Editing a nanobody against a Desulfovibrionaceae HPt domain-containing protein

Target, an HPt domain-containing protein or possibly one domain of it: MLRDISRRYFADEFELNEPDVEELIQEALTTLAKGIEKLEQCFDQGHEAAELKEIAHALKGNLLNMGLPDQAQKALDVEDELEQDRELARSHFLALKRELENF

Starting nanobody (VHH): QVQLVESGGGLVQAGGSLRLSCAASGFLFDFGVSAWYRQAPGKEREWVAAIAWFAGFIRYADSVKGRFTISRDNAKNTVYLQMNSLKPEDTAVYYCNVRRLTLSREIEEYWGQGTQVTVSA

Folding the sequences together gives this model.
């Protein structure tokens, strides 16, 4: 489901052939996985909210770049929650992480 | 209000080099894909190169591979096109383009006004 949405976005908006679309998806997934891992590590290590927000902001951008606005909204929600309710932000981040593992 | 301004065009002899810049205002290059297009007289606008925000994706049209390099500098909010080994067939108006998907599912697209590149034999 998410992979098909992202594939269609890349094909439609950049007029790429299927091999280039597939390569772009793989590069985007690699970047996304690194951002997810970094955010999880920083949560676990108790880093400050400002640093967590920067990483969540980058995840939002990555997800928009992949044509996934629903998932990008969830990353924005995490970004917005970090100053007010860190535990809620972490819970929503972990739910987003699980959703993206089924990509 | 988003504006894209190209600069760096000019007249150069074949084999020479130019570096184009696309500076953005009202927009940060932390989202979306930046691209260069060109349009020669009497021709349709054609894609030249693209660079994605996530830095791992860079693509070139076959006609410019090995001669042109796209890059970005987030601190200056600027995208570059380094053009080497220029040929007369590279003569065109070069346009900077940015596309991004919004959270409201809309595609935002912005174009610069263009910069002329003329390559003499």
């Amino acid at each position: 489901m998410l992979r098909d949405i992202s594939r269609r976005y890349f094909a439609d908006e950049f007029e790429l052939n299927e091999p280039d679309v597939e390569e772009l998806i793989q590069e985007a997934l690699t970047t996304l996985a690194k951002g997810i891992e970094k955010l999880e590590q920083c949560f676990d290590q108790g880093h400050e909210a400002a640093e967590l927000k920067e990483i969540a902001h980058a995840l939002k951008g990555n997800l928009l770049n992949m044509g996934l606005p629903d998932q990008a909204q969830k990353a924005l929600d995490v970004e917005d929650e970090l100053e007010q309710d860190r535990e809620l932000a972490r819970s929503h981040f972990l739910a987003l992480k699980r959703e993206l593992e089924n990509f | 209000q988003v504006q894209l301004v190209e600069s760096g065009g000019g007249l150069v002899q074949a084999g020479g080099s130019l570096r184009l810049s696309c500076a953005a205002s009202g927009f940060l290059f932390d989202f979306g894909v930046s691209a260069w297009y060109r349009q020669a007289p009497g021709k349709e606008r054609e894609w030249v190169a693209a660079i994605a925000w996530f830095a791992g994706f860079i693509r070139y049209a076959d006609s410019v591979k090995g001669r042109f390099t796209i890059s970005r500098d987030n601190a200056k909010n600027t995208v570059y096109l380094q053009m080497n080994s220029l040929k007369p067939e590279d003569t065109a108006v070069y346009y900077c383009n940015v596309r991004r998907l919004t959270l409201s599912r809309e595609i935002e697209e912005y174009w610069g006004q263009g910069t002329q590149v003329t390559v003499s034999a």

The site is mostly helical. One stretch of the target mixes acids (E13, D20, E23, E27) with hydrophobic residues (F14, L16, L24, A28), and much of it faces the binder's CDR2. A second stretch, from target H57 to L76, includes G61, L64, N65, P69 and D70 and mainly meets CDR1 and CDR3. Numbering is sequential along each chain and follows no antibody scheme.

Every structure and binding effect here is computed, so treat them as plausible guesses that nobody has measured. Each variant edits the binder and is compared with the current lead, the best design up to that point.

1. W53V/T102N/I107K. In the starting binder, W53 rests on target N62, T102 grazes target L64 and P69, and I107 lies against target E13. Applied to the starting design, the set is predicted to disfavor binding. K107 forms a salt bridge to target E13, but binder R99 loses its own, so the new charge seems only to displace an existing partner. V53 has no stable contact, N102 stays peripheral, and binder L101 leaves target L64. Any of the losses could contribute, and the edits are dropped.

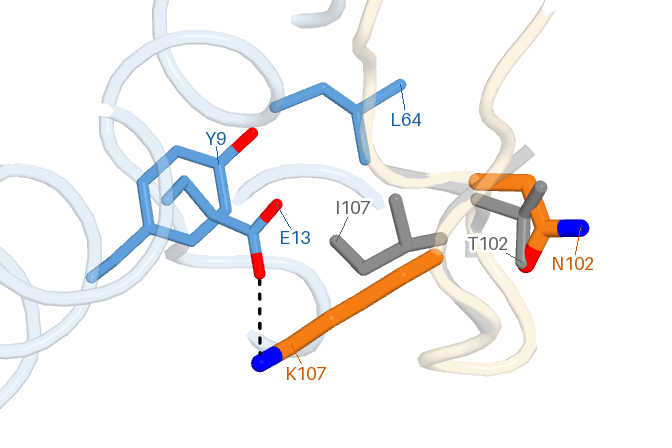
Binder edits I107K and T102N near target Y9, E13 and L64, with old side chains in gray, new ones in orange and target residues in blue. Here and below, any dashes link polar atoms that lie close in one sampled model; a bond that most other predictions lack is treated as absent in the text.

2. F57Y/L101D. Binder F57 covers target L16 and L24 and makes a backbone hydrogen bond to E27, while binder L101 sits among target Y9, L64, G67 and P69. Given these edits, predicted binding drops sharply. The variant cannot be placed reliably on the target, so there are no new contacts to read. Putting a carboxylate in a largely nonpolar pocket is the likelier problem, although the tyrosine is not tested separately. The starting design remains the current lead.

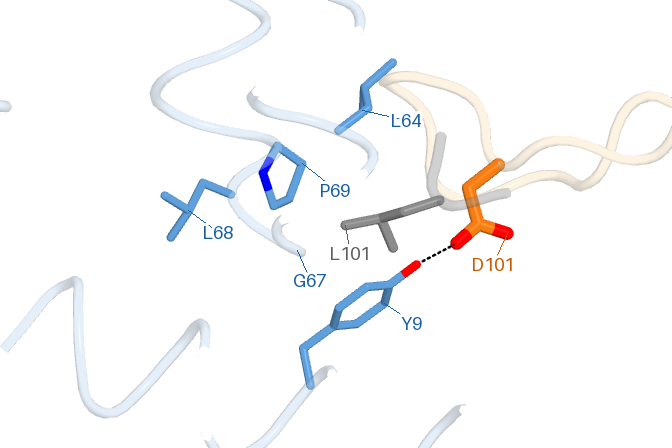
Binder edit L101D among target Y9, L64, G67, L68 and P69.

3. R59K/R105M. Binder R59 forms salt bridges with target D20 and E23, and binder R105 pairs with target D70 while leaning on P69. The prediction for this pair is severely impaired binding, with no dependable bound structure. Lysine keeps the positive charge and methionine removes it, which makes the loss of the D70 pairing the more natural suspect. Neither edit is kept.

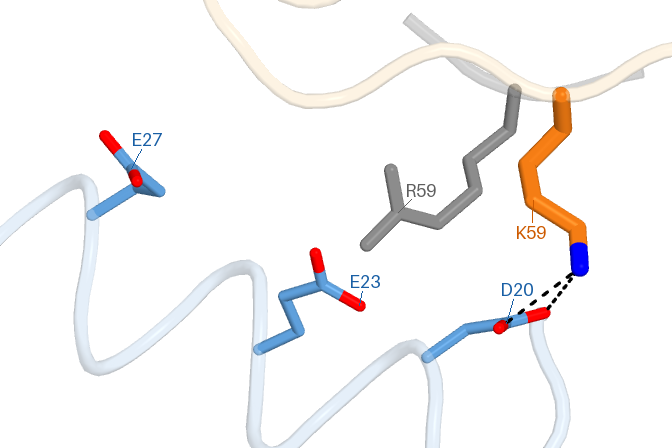
Binder edit R59K beside target D20, E23 and E27.

4. G32F/R105M. Binder G32 hydrogen-bonds through its backbone to target N65, and R105 again starts out on target P69 and D70. Applied to the current lead, the pair is expected to disfavor binding, and it is discarded. The bound arrangement is again uncertain. A phenyl ring may crowd a spot where the backbone approaches the target closely, but the missing arginine could also account for the result.

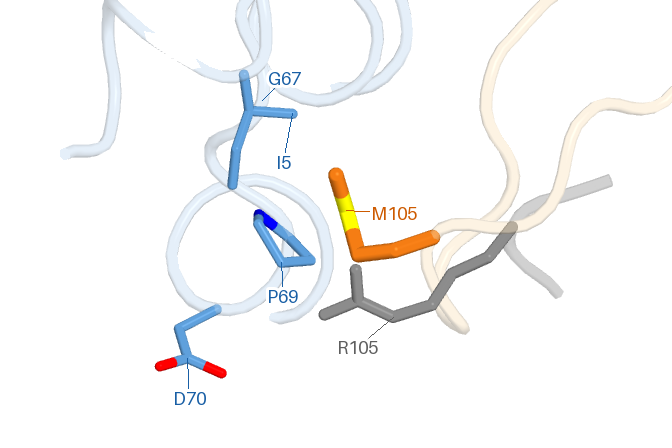
Binder edit R105M with target I5, G67, P69 and D70.

5. D30S/F54H/R99Y. Binder D30 hydrogen-bonds to target H57, F54 lies across target L24, A28 and N65, and R99 forms a salt bridge with target E13. With these edits, modelled binding falls steeply, and no trustworthy complex emerges. Two charged partners disappear and a hydrophobic contact becomes more polar all at once, so the cost cannot be assigned to one position. The current lead stands.

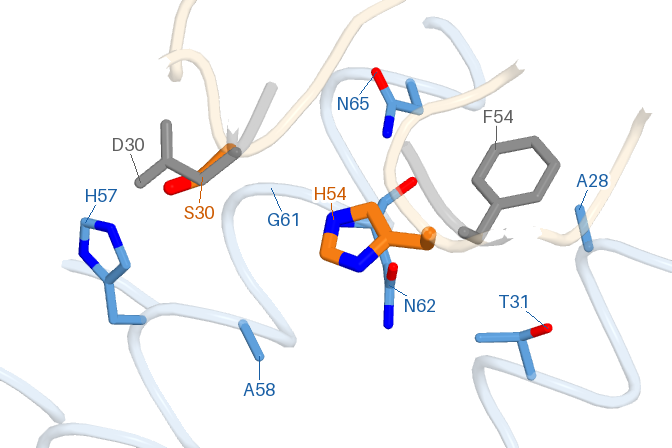
Binder edits F54H and D30S, overlaid on the earlier design's pose, near target A28, T31, H57, N62 and N65.

6. G56N. Binder G56, in CDR2, only brushes target E27. The computed result is improved binding to the target. N56 makes no lasting contact itself, but its neighbours shift: binder A55 now meets target A28, and binder F57 reaches target E23. Elsewhere, binder F31 loses target G61 and binder L101 loses target L64. The benefit may come indirectly from the loop's shape, since asparagine is less flexible than glycine. G56N is carried forward.

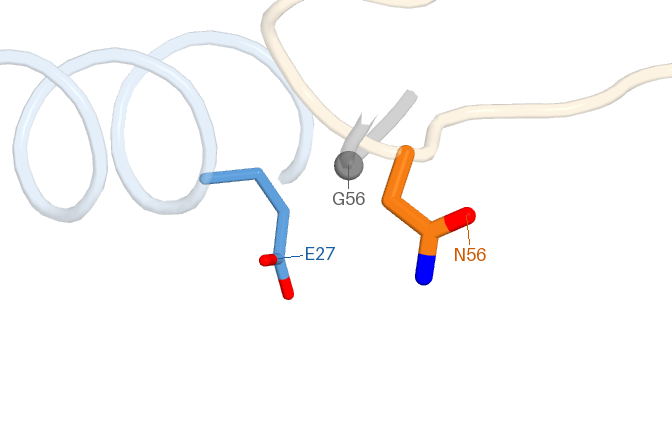
Binder edit G56N near target E27.

7. R105G. This removes the binder side chain that lies on target P69 and pairs with D70. On the current lead, the edit is predicted to disfavor binding. G105 hardly reaches P69, and the salt bridge is gone. Binder F31 and L101 pick up target L64, while binder A55 loses target A28. This single edit supports a real role for the arginine, consistent with both R105M variants, though glycine may also loosen CDR3. R105 stays.

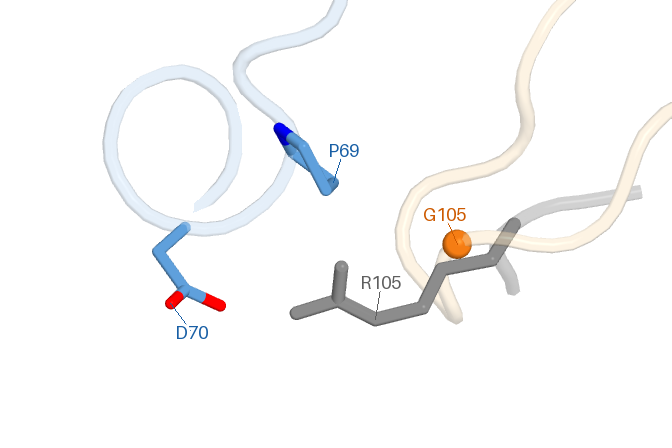
Binder edit R105G beside target P69 and D70.

8. A52I/F54G/A55V. In the current lead, A52 just skims target L24. F54 contacts target F10, L24, A28 and N65, with a backbone hydrogen bond to T31, and A55 sits on target E27 and A28. Given all three edits, predicted binding rises. I52 settles against target F14 and L24, V55 meets target A28 and T31, and G54 makes only glancing contact. Binder W53 gains a backbone hydrogen bond to target N65, and binder F31 engages target G61 and L64. The branched side chains plausibly take over the ring's hydrophobic role, though no edit can be credited alone. This becomes the current lead.

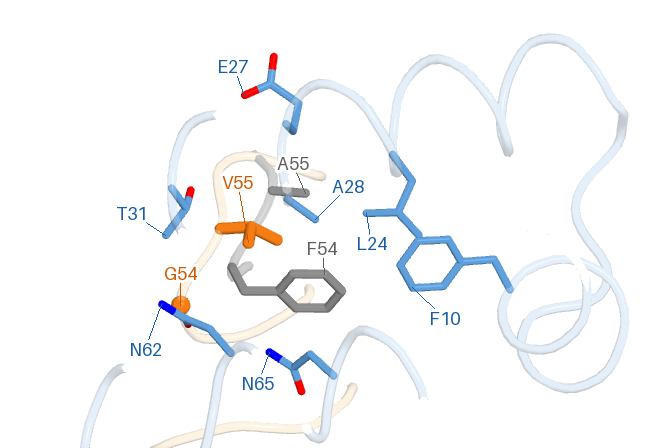
Binder edits F54G and A55V with target F10, L24, E27, A28, T31 and N65.

9. I52L/G54L/L103I. Binder I52 touches target F14 and L24, G54 grazes target T31 and N62, and L103 rests on target L64, A72 and Q73. The modelled outcome is essentially unaltered binding. L52 keeps its partners and adds target N65, L54 reaches target G61 and N62, and I103 covers the same patch as the leucine. The aliphatic swaps appear tolerated, and the added contacts bring no net gain. The current lead is retained.

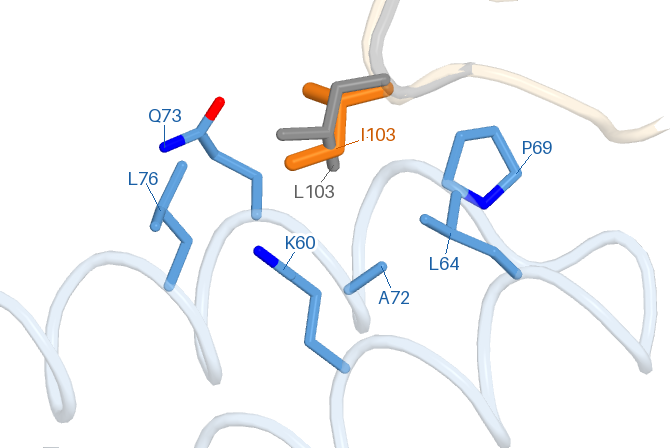
Binder edit L103I among target K60, L64, P69, A72, Q73 and L76.

10. N56D/F57L. Binder N56 lies at the edge of target E27, while F57 spans target L16, D20, E23 and L24. Applied to the current lead, these edits are computed to disfavor binding. D56 finds no stable partner, and L57 moves over to target E27 and A28. Binder I52 trades target L24 for N65, binder V55 loses target A28, and binder R59 picks up L24. Vacating the ring's patch and adding an acid near an acidic surface are both plausible costs. Neither edit is adopted.

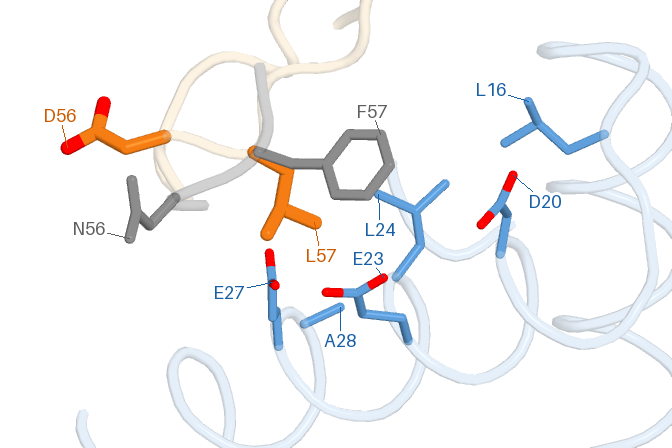
Binder edits F57L and N56D near target L16, D20, E23, L24, E27 and A28.

11. F31R/V55L/L103F. Binder F31 sits on target G61 and L64, V55 on target A28 and T31, and L103 on target L64, A72 and Q73. Expected binding drops a long way with this set. R31 keeps only L64, L55 holds the same partners, and F103 extends to target K60 and L76. Binder N56 gains a backbone hydrogen bond to target E27, while binder L101 loses target L64. The contacts do not explain so large a fall, though a charge beside L64 or crowding by the new ring might contribute. The set is dropped.

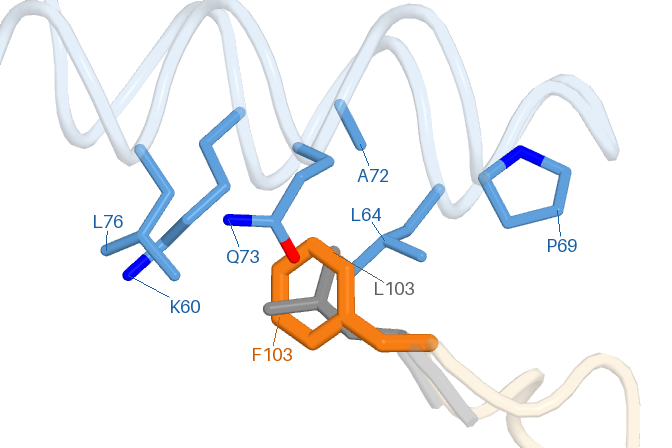
Binder edit L103F with target K60, L64, P69, A72, Q73 and L76.

12. F31N. The binder's ring on target G61 and L64 gives way to a small, neutral amide. The prediction is about the same binding as before. N31 touches both residues too, which suggests that this position does not require an aromatic side chain. The current lead keeps F31.

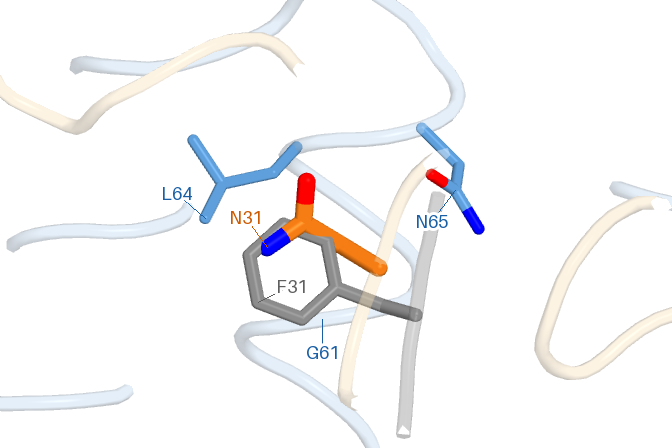
Binder edit F31N beside target G61, L64 and N65.

13. F31T/L101M/I107W. Binder F31 contacts target G61 and L64, L101 fills the space among target Y9, L64, G67 and P69, and I107 touches target E13. On the current lead, the combination is predicted to disfavor binding. The threonine hydrogen-bonds to the backbone of target G61 but gives up L64, and M101 retains only Y9 and P69. W107 spreads over target Y9, E13 and F14 and hydrogen-bonds to E13. Poorer packing around target L64 may outweigh these additions, and the edits are not kept.

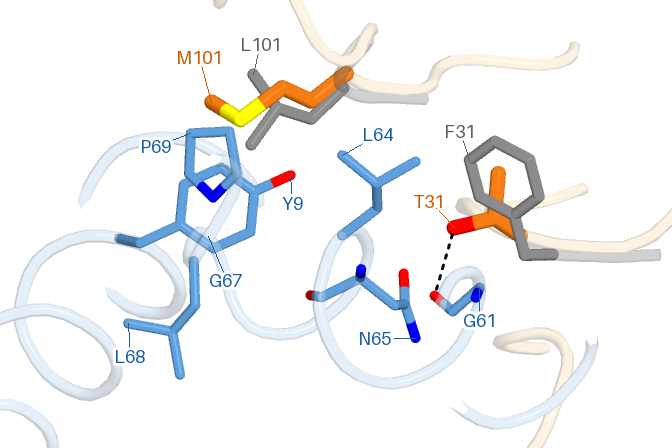
Binder edits L101M and F31T with target Y9, G61, L64, G67 and P69.

14. F31Y/V33L. Both positions are in CDR1, where F31 lies on target G61 and L64 and V33 lies on target F14. With this pair, modelled binding rises. Y31 keeps the ring's contacts and adds target N65, and L33 stays on F14. Each side chain grows a little, which may give a snugger fit, but their contributions are not separated. Both join the current lead.

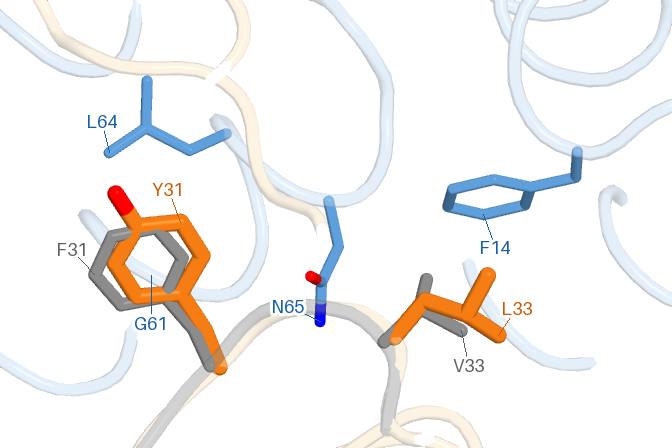
Binder edits F31Y and V33L near target F14, G61, L64 and N65.

15. W53I. In the current lead, W53 holds the target through a backbone hydrogen bond to N65. The computed effect is improved binding. I53 preserves that bond, and neighbouring binder I52 gains contact with target N65. Because the side chain at 53 does not itself pack against the target, the gain probably reflects how CDR2 settles. The chemically similar W53V in variant 1 came with other edits and a different CDR2, so it is not a direct comparison. W53I is carried forward.

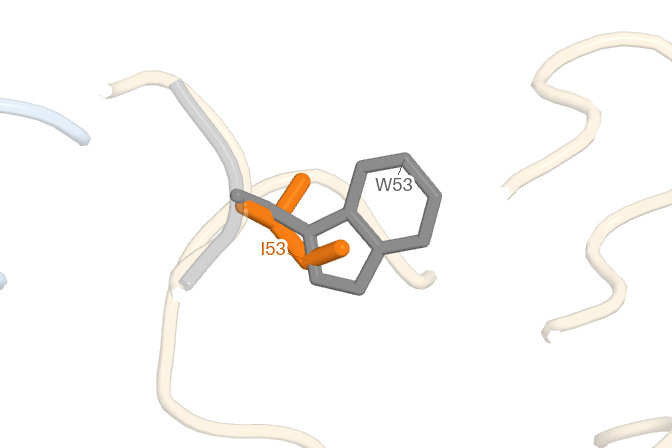
Binder edit W53I, with no target residue near enough to be drawn.

16. R59K. Binder R59 lies against target D20 and forms salt bridges with D20 and E23. Applied alone to the current lead, the edit is predicted to be binding-neutral. K59 reproduces those contacts, so positive charge seems to matter more than which residue supplies it. That points further toward R105M as the trouble in variant 3, although the background has since changed. R59 is retained.

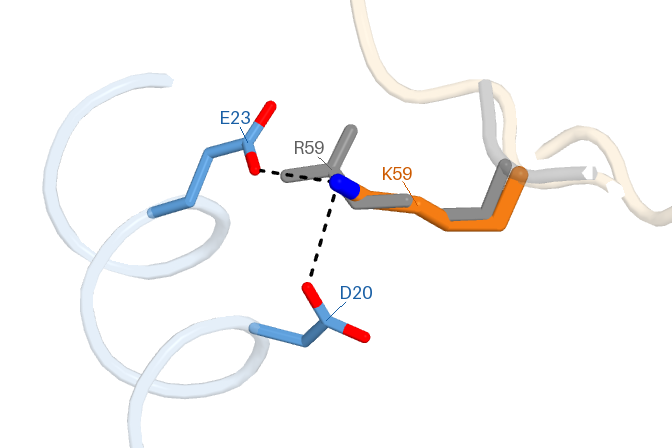
Binder edit R59K next to target D20 and E23.

17. F57L. Binder F57 stretches across target L16, D20, E23 and L24, and this time N56 is left alone. Given this edit, predicted binding drops. L57 holds only L24. Binder V55 slips from target E27 and A28 to T31, and binder R59 no longer packs against target D20. Leucine apparently cannot cover the surface that the flat ring does, which also fits variant 10. F57 stays.

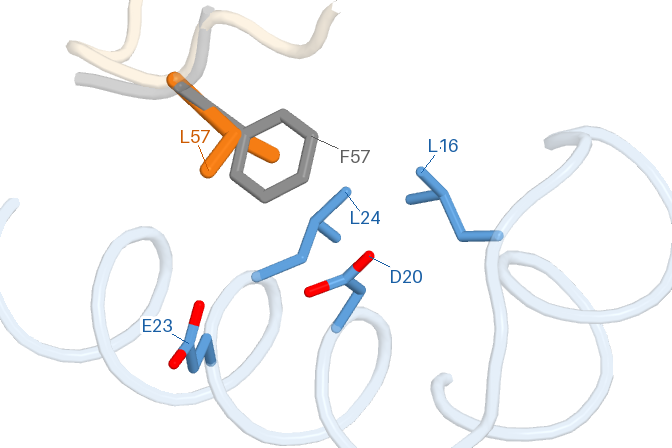
Binder edit F57L with target L16, D20, E23 and L24.

The best design overall is variant 15, which carries F31Y/V33L/A52I/W53I/F54G/A55V/G56N relative to the start. It is predicted to bind far better than the starting nanobody, and its interface is modelled with confidence.

Final sequence: QVQLVESGGGLVQAGGSLRLSCAASGFLFDYGLSAWYRQAPGKEREWVAAIIIGVNFIRYADSVKGRFTISRDNAKNTVYLQMNSLKPEDTAVYYCNVRRLTLSREIEEYWGQGTQVTVSA

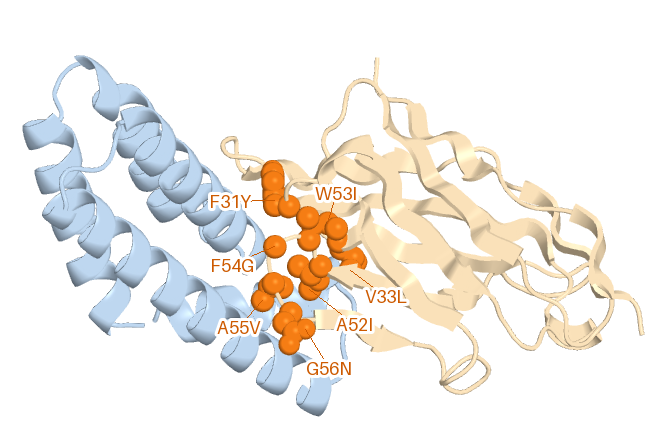
The whole final complex, with the target in pale blue, the binder in pale orange and side chains that differ from the start as orange spheres.

For this target, the predictions favor well-fitted hydrophobic side chains flanked by positive charges. The binder's charges sit at 59 (arginine or lysine, facing target D20 and E23), R105 (facing target D70) and R99 (facing target E13, though never edited alone). In CDR2, the favored arrangement has phenylalanine at 57 over target L16 and L24, with branched aliphatic residues at 52 and 55 covering target F14, L24 and A28. Binder I53 and N56 appear to help indirectly, through the loop's shape.

Around target L64 and P69, the predictions favor binder leucine at 101 and leucine or isoleucine at 103. Binder position 31 accepts phenylalanine or asparagine, and does best as tyrosine paired with L33 on target F14. Backbone hydrogen bonds from binder G32 and I53 to target N65, and a hydrogen bond from binder D30 to target H57, round out the interface.

The clearest things to avoid are removing R105 and shrinking F57 to leucine. Combined edits also cast suspicion on acids at binder positions 56 and 101, arginine at 31, and bulky rings at 32 and 103. Extra contacts are no guarantee of better predicted binding, especially when existing packing on target L64 is lost along the way.